The target is a zeta toxin family protein from Actinomycetes.

Target sequence: MPLLHLLAGPNGAGKSSYVRDVLAPATDLPFINAGEIAAAQWPEAQVEHAYEAARIAEAQRRERMAAGDSFISETVFSHPSKIRLVSDASDAGYLVHLHVIMVPVDLSVQRVLERVRRGGHDVPEKKIRERFERPWKNIASAIPLADVTEVFDNGSARSPFRLCATYQHGAPVGTPSYPAWTPGEMGA

Starting nanobody, numbered sequentially along the chain: QVQLAESGGGLVQAGGSLRLSCAASGRTSDLLGMGWFRQAPGKERDFVAGISRSGVLAYYADSVKGRFTITRDNYKNTLYLQMDSLKPEDTAVYYCKGIYYNPRTGRAEEVWGQGTLVTVSS

Folding the sequences together gives this model.
Amino acid sequence: MPLLHLLAGPNGAGKSSYVRDVLAPATDLPFINAGEIAAAQWPEAQVEHAYEAARIAEAQRRERMAAGDSFISETVFSHPSKIRLVSDASDAGYLVHLHVIMVPVDLSVQRVLERVRRGGHDVPEKKIRERFERPWKNIASAIPLADVTEVFDNGSARSPFRLCATYQHGAPVGTPSYPAWTPGEMGA
Amino acid sequence: QVQLAESGGGLVQAGGSLRLSCAASGRTSDLLGMGWFRQAPGKERDFVAGISRSGVLAYYADSVKGRFTITRDNYKNTLYLQMDSLKPEDTAVYYCKGIYYNPRTGRAEEVWGQGTLVTVSS
């Protein structure tokens, strides 16, 4: 049975760091990521080609699923259509392991602002905060559809990626230890 | 500051079974992941099995699916590999790998055990 590792969470949460530092080395699986595609194919025009990179990533995911190959992917879950990514993988015979990376909103905003400013762009902070709030309802809706969900608190540099909740087919396993700042949609 | 020690290797006939253990010691609260790898003579080190952070989901290389079982005892900080229906091609040095957070460097780092030899005779 092929396995999909799906990383979920807002920009600035640490999804790519978790994959590169922990998940890919532990599983020896390929990571399909639109940001990495954009950086590789358009190193000086990544923002201009973000939509194209996302289409390439989607095509690569479809190709892997058609072949029955295990892989790692990520999404912010900003749009409800990303819930279908979980159900589509399940319908294709995948075990879906959802990894949710949580970060306090202020830290996410800080990290996003630093990245935008390095790229020579200026995006209003209010817009970044609005985008931060979008994914949590969709993530919560995806949890019952995944085979296993592990939720991580990435709010502390001293204890990164702290496992704070586990779900099996949407049912909690053990006692959750959600931080006080957990988005309400996550059922804290 | 995390140490891993494998045990349980040995010589076994084809069709036999072995159980490998990997005991973690030191700052085990910093462990982010653990798994089993193997290296046959003259070959690269290959993934065998991994386990999720909660221990609920296990992952296997295709060559060992249905024959090997990975488990974790969180009280003992010990990772196990139950190997059944062993074949001569399973002959290798088996390594436990850990990924831990090093607070001094602020980085995730790899740690490996010393390895334990498994020899499967026909």
């Amino acid at each position: 049975m092929p396995l999909l590792h799906l990383l979920a969470g807002p920009n600035g949460a640490g999804k790519s760091s978790y994959v590169r530092d922990v998940l890919a080395p532990a599983t020896d699986l390929p990571f399909i990521n639109a940001g990495e595609i954009a950086a590789a194919q358009w190193p000086e025009a990544q923002v201009e080609h973000a939509y194209e990179a996302a289409r390439i990533a989607e095509a690569q995911r479809r190709e892997r699923m058609a072949a029955g190959d295990s892989f790692i992917s990520e999404t912010v879950f900003s749009h409800p259509s990303k819930i279908r990514l979980v159900s589509d993988a399940s319908d294709a015979g995948y075990l879906v392991h959802l990894h949710v990376i949580m970060v306090p909103v202020d830290l996410s905003v800080q990290r996003v602002l630093e990245r935008v400013r390095r790229g020579g762009h200026d995006v209003p902070e209010k817009k970044i905060r609005e985008r931060f709030e979008r994914p949590w309802k969709n993530i919560a809706s995806a949890i019952p559809l995944a085979d296993v969900t592990e939720v991580f608190d990435n709010g502390s540099a001293r204890s990164p990626f702290r496992l704070c909740a586990t779900y099996q087919h949407g049912a909690p396993v053990g006692t959750p230890s959600y931080p006080a700042w957990t988005p309400g949609e996550m059922g804290a | 500051q995390v140490q891993l020690a494998e045990s349980g290797g040995g010589l076994v006939q084809a069709g036999g079974s072995l159980r490998l253990s990997c005991a973690a010691s030191g700052r085990t609260s910093d462990l982010l992941g653990m798994g089993w790898f193997r290296q046959a003579p003259g070959k690269e080190r290959d993934f065998v099995a991994g386990i999720s952070r909660s221990g609920v989901l296990a992952y296997y290389a295709d060559s060992v699916k249905g024959r090997f079982t990975i488990t974790r005892d969180n009280y003992k900080n010990t990772l196990y590999l139950q190997m059944d229906s062993l074949k001569p091609e399973d002959t290798a040095v088996y390594y436990c790998k850990g990924i831990y957070y090093n607070p001094r460097t602020g980085r995730a780092e790899e740690v490996w055990g010393q390895g334990t030899l498994v020899t499967v005779s026909s």

Every structure here is predicted, and every binding outcome is computed from those structures rather than measured.

Q: The binder's CDR3 residue Y101 rests on target P160 and hydrogen-bonds to the backbone of target A157. What does Y101I do?

A: It underperforms the starting design in silico, so the start remains the baseline. I101 still meets P160 but makes no hydrogen bond. A smaller, branched side chain may cover this target loop less well than a flat ring.

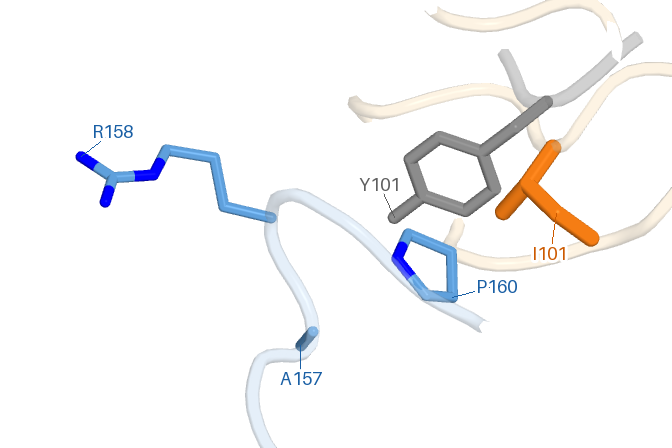
Y101I beside target A157, R158 and P160, with the old side chain gray, the new one orange and target residues blue. Only one of the repeated predictions is pictured each time, with dashes for its possible hydrogen bonds; the text follows the consensus of the predictions, so the two can differ.

Q: E110, in CDR3, only grazes target P25. How does E110F fare?

A: Predicted binding is weaker. F110 does settle against P25, so the contacts do not explain the loss.

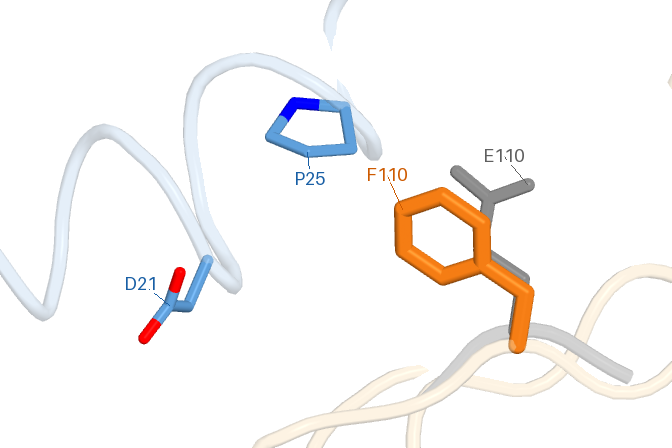
E110F near target D21 and P25.

Q: Binder L32 contacts target V22, and binder V56 contacts target V148. Binder Y59 lies against target L3, H5 and T27 and hydrogen-bonds to H97. What follows from combining L32T, V56P and Y59H?

A: Predicted binding is far weaker, and the variant cannot be placed reliably on the target. Threonine and histidine offer less nonpolar surface, and proline may distort CDR2, but this step cannot separate their effects.

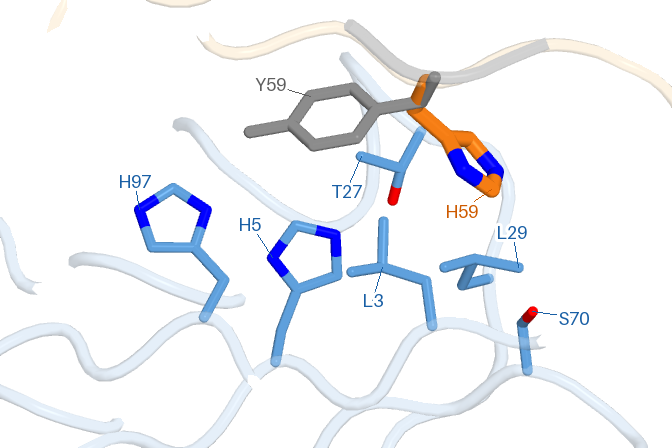
Y59H, with the variant laid onto the earlier design's pose, near target L3, H5, T27 and H97.

Q: S54, in CDR2, hydrogen-bonds to target E150 through both backbone and side chain, and sits against target T166. What is the effect of S54N?

A: The variant underperforms by a wide margin in silico, with no trustworthy binding arrangement. Serine's short hydroxyl side chain probably suits the spacing to the E150 carboxylate, whereas asparagine's longer amide may not fit.

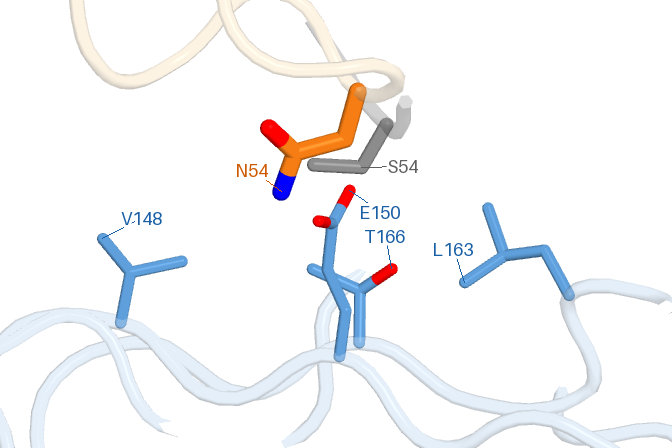
S54N among target V148, E150, L163 and T166.

Q: Y101F removes the hydroxyl from the binder tyrosine that touches target P160 and bonds to the A157 backbone. How does it compare with the baseline?

A: Predicted binding is stronger, and Y101F joins the baseline. F101 keeps the P160 contact without the hydrogen bond. Since isoleucine also loses that bond and does worse, the aromatic ring against proline seems to be what matters.

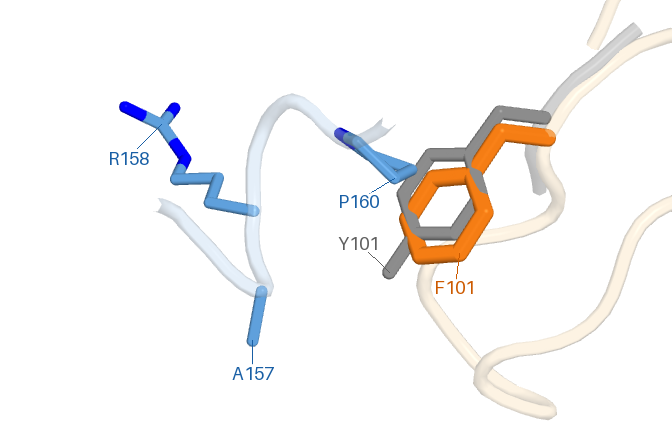
Y101F beside target A157, R158 and P160.

Q: A58, in CDR2, has no consistent contact with the target. What happens with A58G?

A: It outperforms the baseline in silico and is carried forward with Y101F. G58 makes no consistent contact either, so the contacts offer no explanation. Glycine's backbone freedom might help the neighbouring binder residues L57 and Y59 settle.

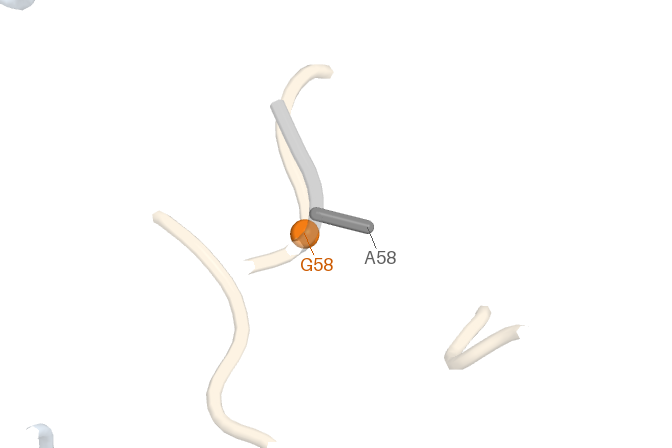
A58G, with no target residue close enough to be drawn.

Q: Binder R53 leans on target F152, hydrogen-bonds to the backbone of target F161, and uses its own backbone to bond to target E150. What does R53N do?

A: Predicted binding becomes much weaker. N53 retains the E150 bond and touches target F152 and L163, but the F161 bond is gone. Asparagine probably lacks the reach to lie along F152 while also donating a hydrogen bond to that loop.

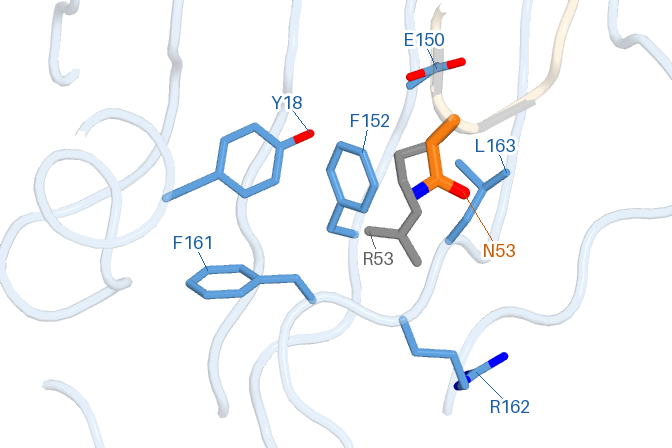
R53N near target E150, F152, F161 and L163.

Q: Binder R53 engages target E150, F152 and F161, binder Y59 covers target L3, H5, T27 and H97, and binder E110 brushes target P25. How do R53N, Y59R and E110A fare together?

A: They underperform heavily in silico, and no dependable complex emerges. R53N is damaging alone and could account for much of this. Arginine may also be a poor replacement for the ring at 59, but neither that substitution nor E110A is isolated.

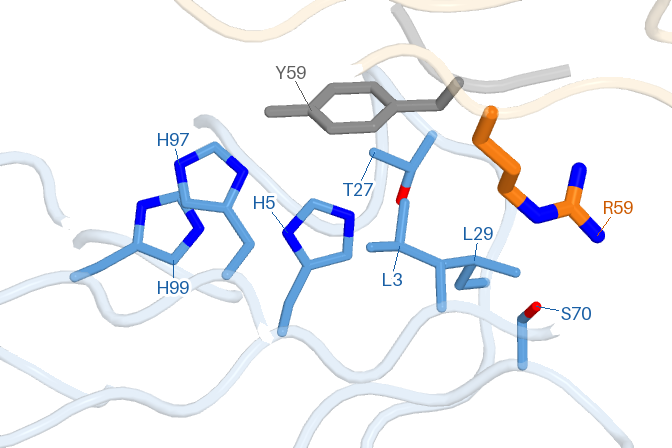
Y59R near target L3, H5, T27 and H97.

Q: In the baseline, CDR3 residue I99 rests against target V22. What comes of shortening it with I99V?

A: Predicted binding is essentially unchanged, and I99 stays. V99 only skims target D21. Binder F47 picks up target A26 and binder F101 picks up target A157, while hydrogen bonds from binder R53 to target E150 and from binder K97 to target P25 disappear. These gains and losses may offset each other.

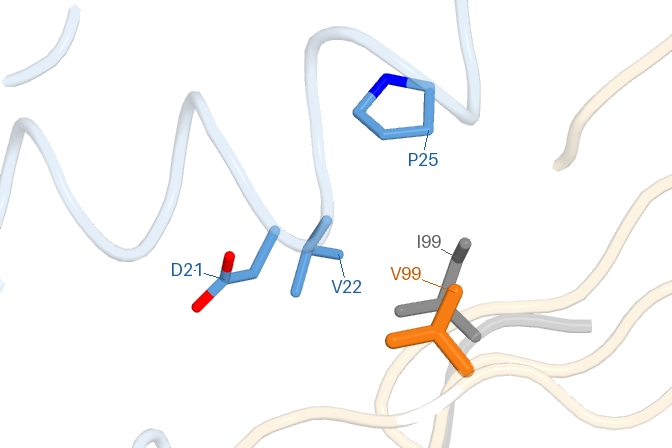
I99V beside target D21, V22 and P25.

Q: L32, in CDR1, also contacts target V22. What is the result of L32Y?

A: The result is far weaker predicted binding. Y32 keeps V22, reaches target P160 and F161, and hydrogen-bonds to the P160 backbone. Binder R53 gains target L163, but binder F101 loses target R158. The larger ring may crowd the loop that F101 uses, although the contacts alone do not explain so large a drop.

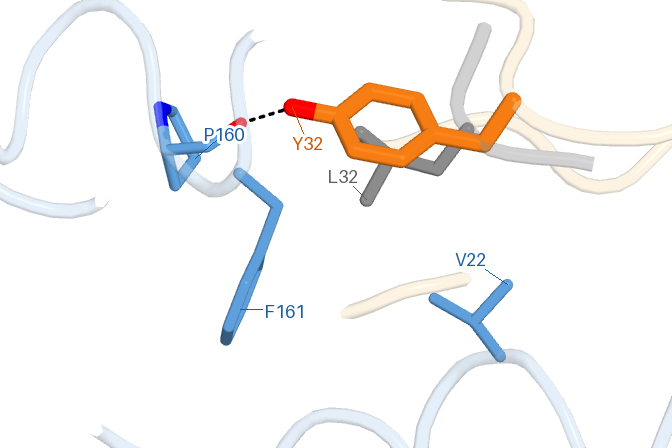
L32Y near target V22, P160 and F161.

Q: M34, in CDR1, makes no lasting contact with the target. How does M34L compare?

A: It performs on a par with the baseline in silico and is not kept. L34 likewise stays off the target, and one hydrophobic side chain presumably stands in for the other within the nanobody.

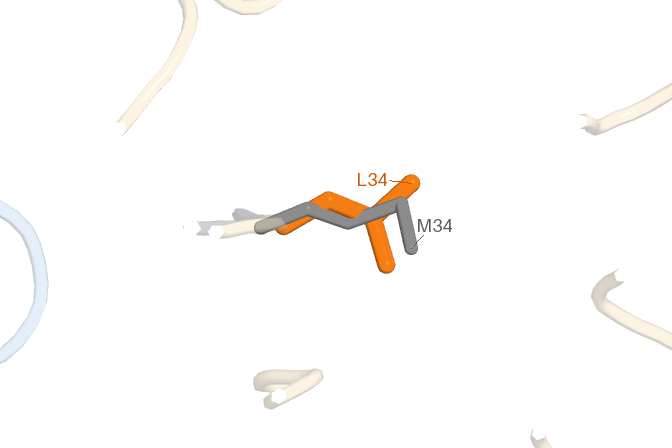
M34L, with no target residue near enough to be shown.

Q: Binder S54 touches target T166 and bonds to target E150 through its hydroxyl and backbone. What does S54G do?

A: Predicted binding is weaker. G54 preserves the backbone bond but gives up the side-chain bond and the packing against E150 and T166. Taken with S54N, this suggests that the site wants a side chain that is both small and able to donate a hydrogen bond.

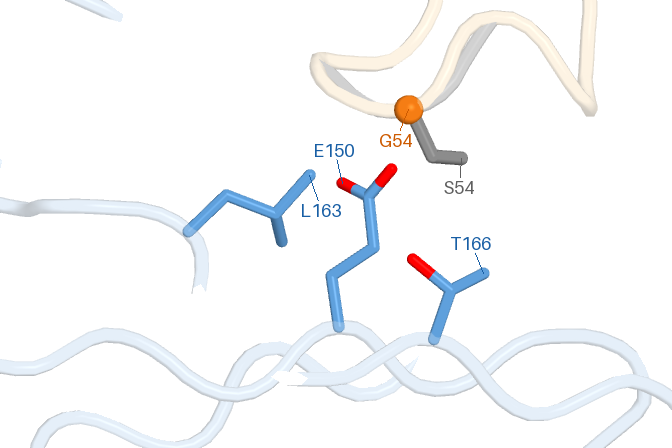
S54G beside target E150, L163 and T166.

Q: I99F puts a ring where the binder's isoleucine meets target V22. How does it fare?

A: It underperforms the baseline in silico. F99 lies on target P25 and A26 instead of V22. Binder K97 loses its bond to the P25 backbone, and binder F101 loses target R158. Since valine is tolerated here, the likely problem is extra bulk displacing its neighbours.

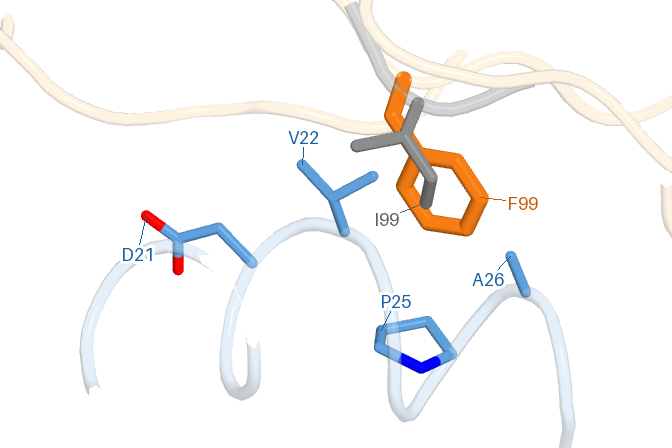
I99F among target D21, V22, P25 and A26.

Q: Binder V56 touches target V148 and T166, binder Y59 engages target L3, H5, T27 and H97, and binder F101 meets target R158 and P160. What happens with V56I, Y59D and F101L together?

A: Predicted binding is much weaker. I56 keeps only V148, and L101 only P160. D59 hydrogen-bonds to H5 and touches T27 but abandons L3 and H97, while binder L57 loses target L95. Removing both aromatic rings is a plausible cause, though no single substitution can be blamed.

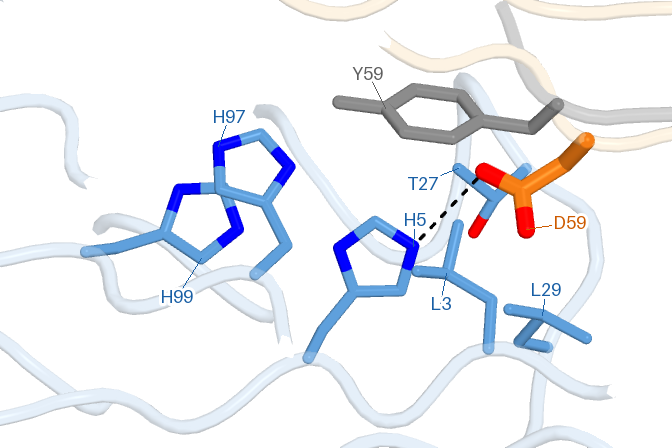
Y59D near target L3, H5, T27 and H97.

Q: In CDR2, R53 and S54 together engage target E150, F152, F161 and T166, while binder L57 lies on target L95, H97 and V148. What is the effect of R53Y, S54G and L57M?

A: The combination falls far below the baseline in silico. The backbone bonds to E150 survive, but the side-chain bonds to F161 and E150 do not. Y53 touches target F152 and L163, and M57 keeps L95 and V148 but loses H97. S54G hurts alone, and the other substitutions may add to the loss.

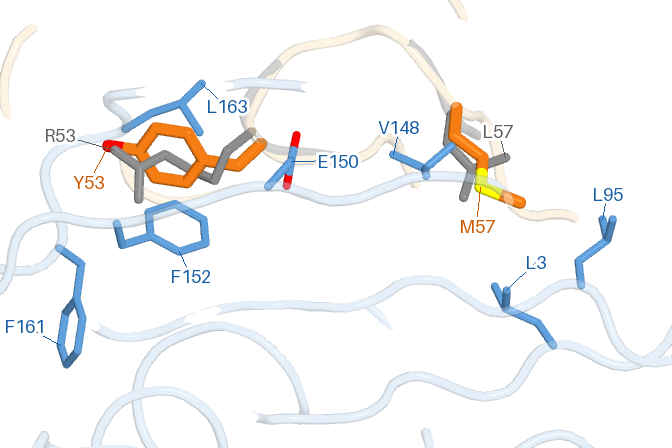
R53Y and L57M near target L95, V148, E150, F152, F161 and L163.

Q: D30 and G33, in CDR1, have no regular target contact, and binder E110 lightly touches target P25. How do D30N, G33A and E110Q fare together?

A: They outperform the baseline in silico, and all are kept. N30 stays off the target, A33 just reaches target V22 and A26, and Q110 still grazes P25. Binder L57 loses target L95. The added methyl may fill a small gap, and removing negative charges may suit a surface carrying target D21 and D28. The contacts settle neither idea, and the credit belongs to the set.

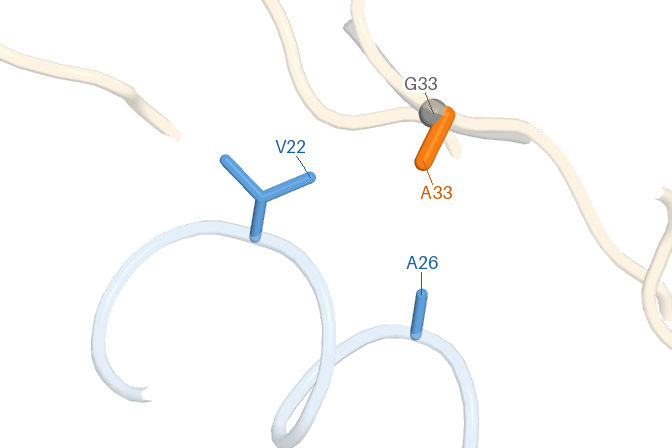
G33A beside target V22 and A26.

The best design carries D30N, G33A, A58G, Y101F and E110Q. Its interface is modelled with confidence, and its predicted binding is far stronger than that of the start.

Final sequence: QVQLAESGGGLVQAGGSLRLSCAASGRTSNLLAMGWFRQAPGKERDFVAGISRSGVLGYYADSVKGRFTITRDNYKNTLYLQMDSLKPEDTAVYYCKGIYFNPRTGRAEQVWGQGTLVTVSS

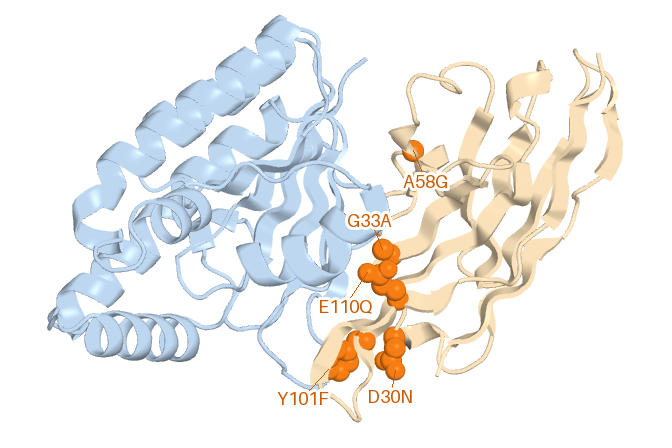
The whole final complex, with the target pale blue, the binder pale orange and side chains that differ from the start as orange spheres.

The predictions favor a binder whose CDR2 fits closely against the target's strands. Binder S52, R53 and S54 hydrogen-bond to target E150, with a small hydroxyl preferred at 54 and a long arginine at 53 reaching the target's F161 backbone. Binder V56 and L57 supply nonpolar packing around target V148, and binder Y59 covers target L3 and H5, although these positions are varied only in combinations.

Against the target's helical stretch around V22, the predictions favor moderate aliphatic side chains: leucine at binder position 32, and isoleucine or valine at 99. Against target R158 and P160, they favor phenylalanine at 101. Around these contacts, they prefer glycine at binder position 58 and the set of N30, A33 and Q110.

In the binder, they disfavor aromatic bulk at 32, 99 and 110, loss of the ring at 101, and the replacements tried for R53 and S54. An extra contact is no guarantee of stronger predicted binding, especially when it comes at a neighbour's expense.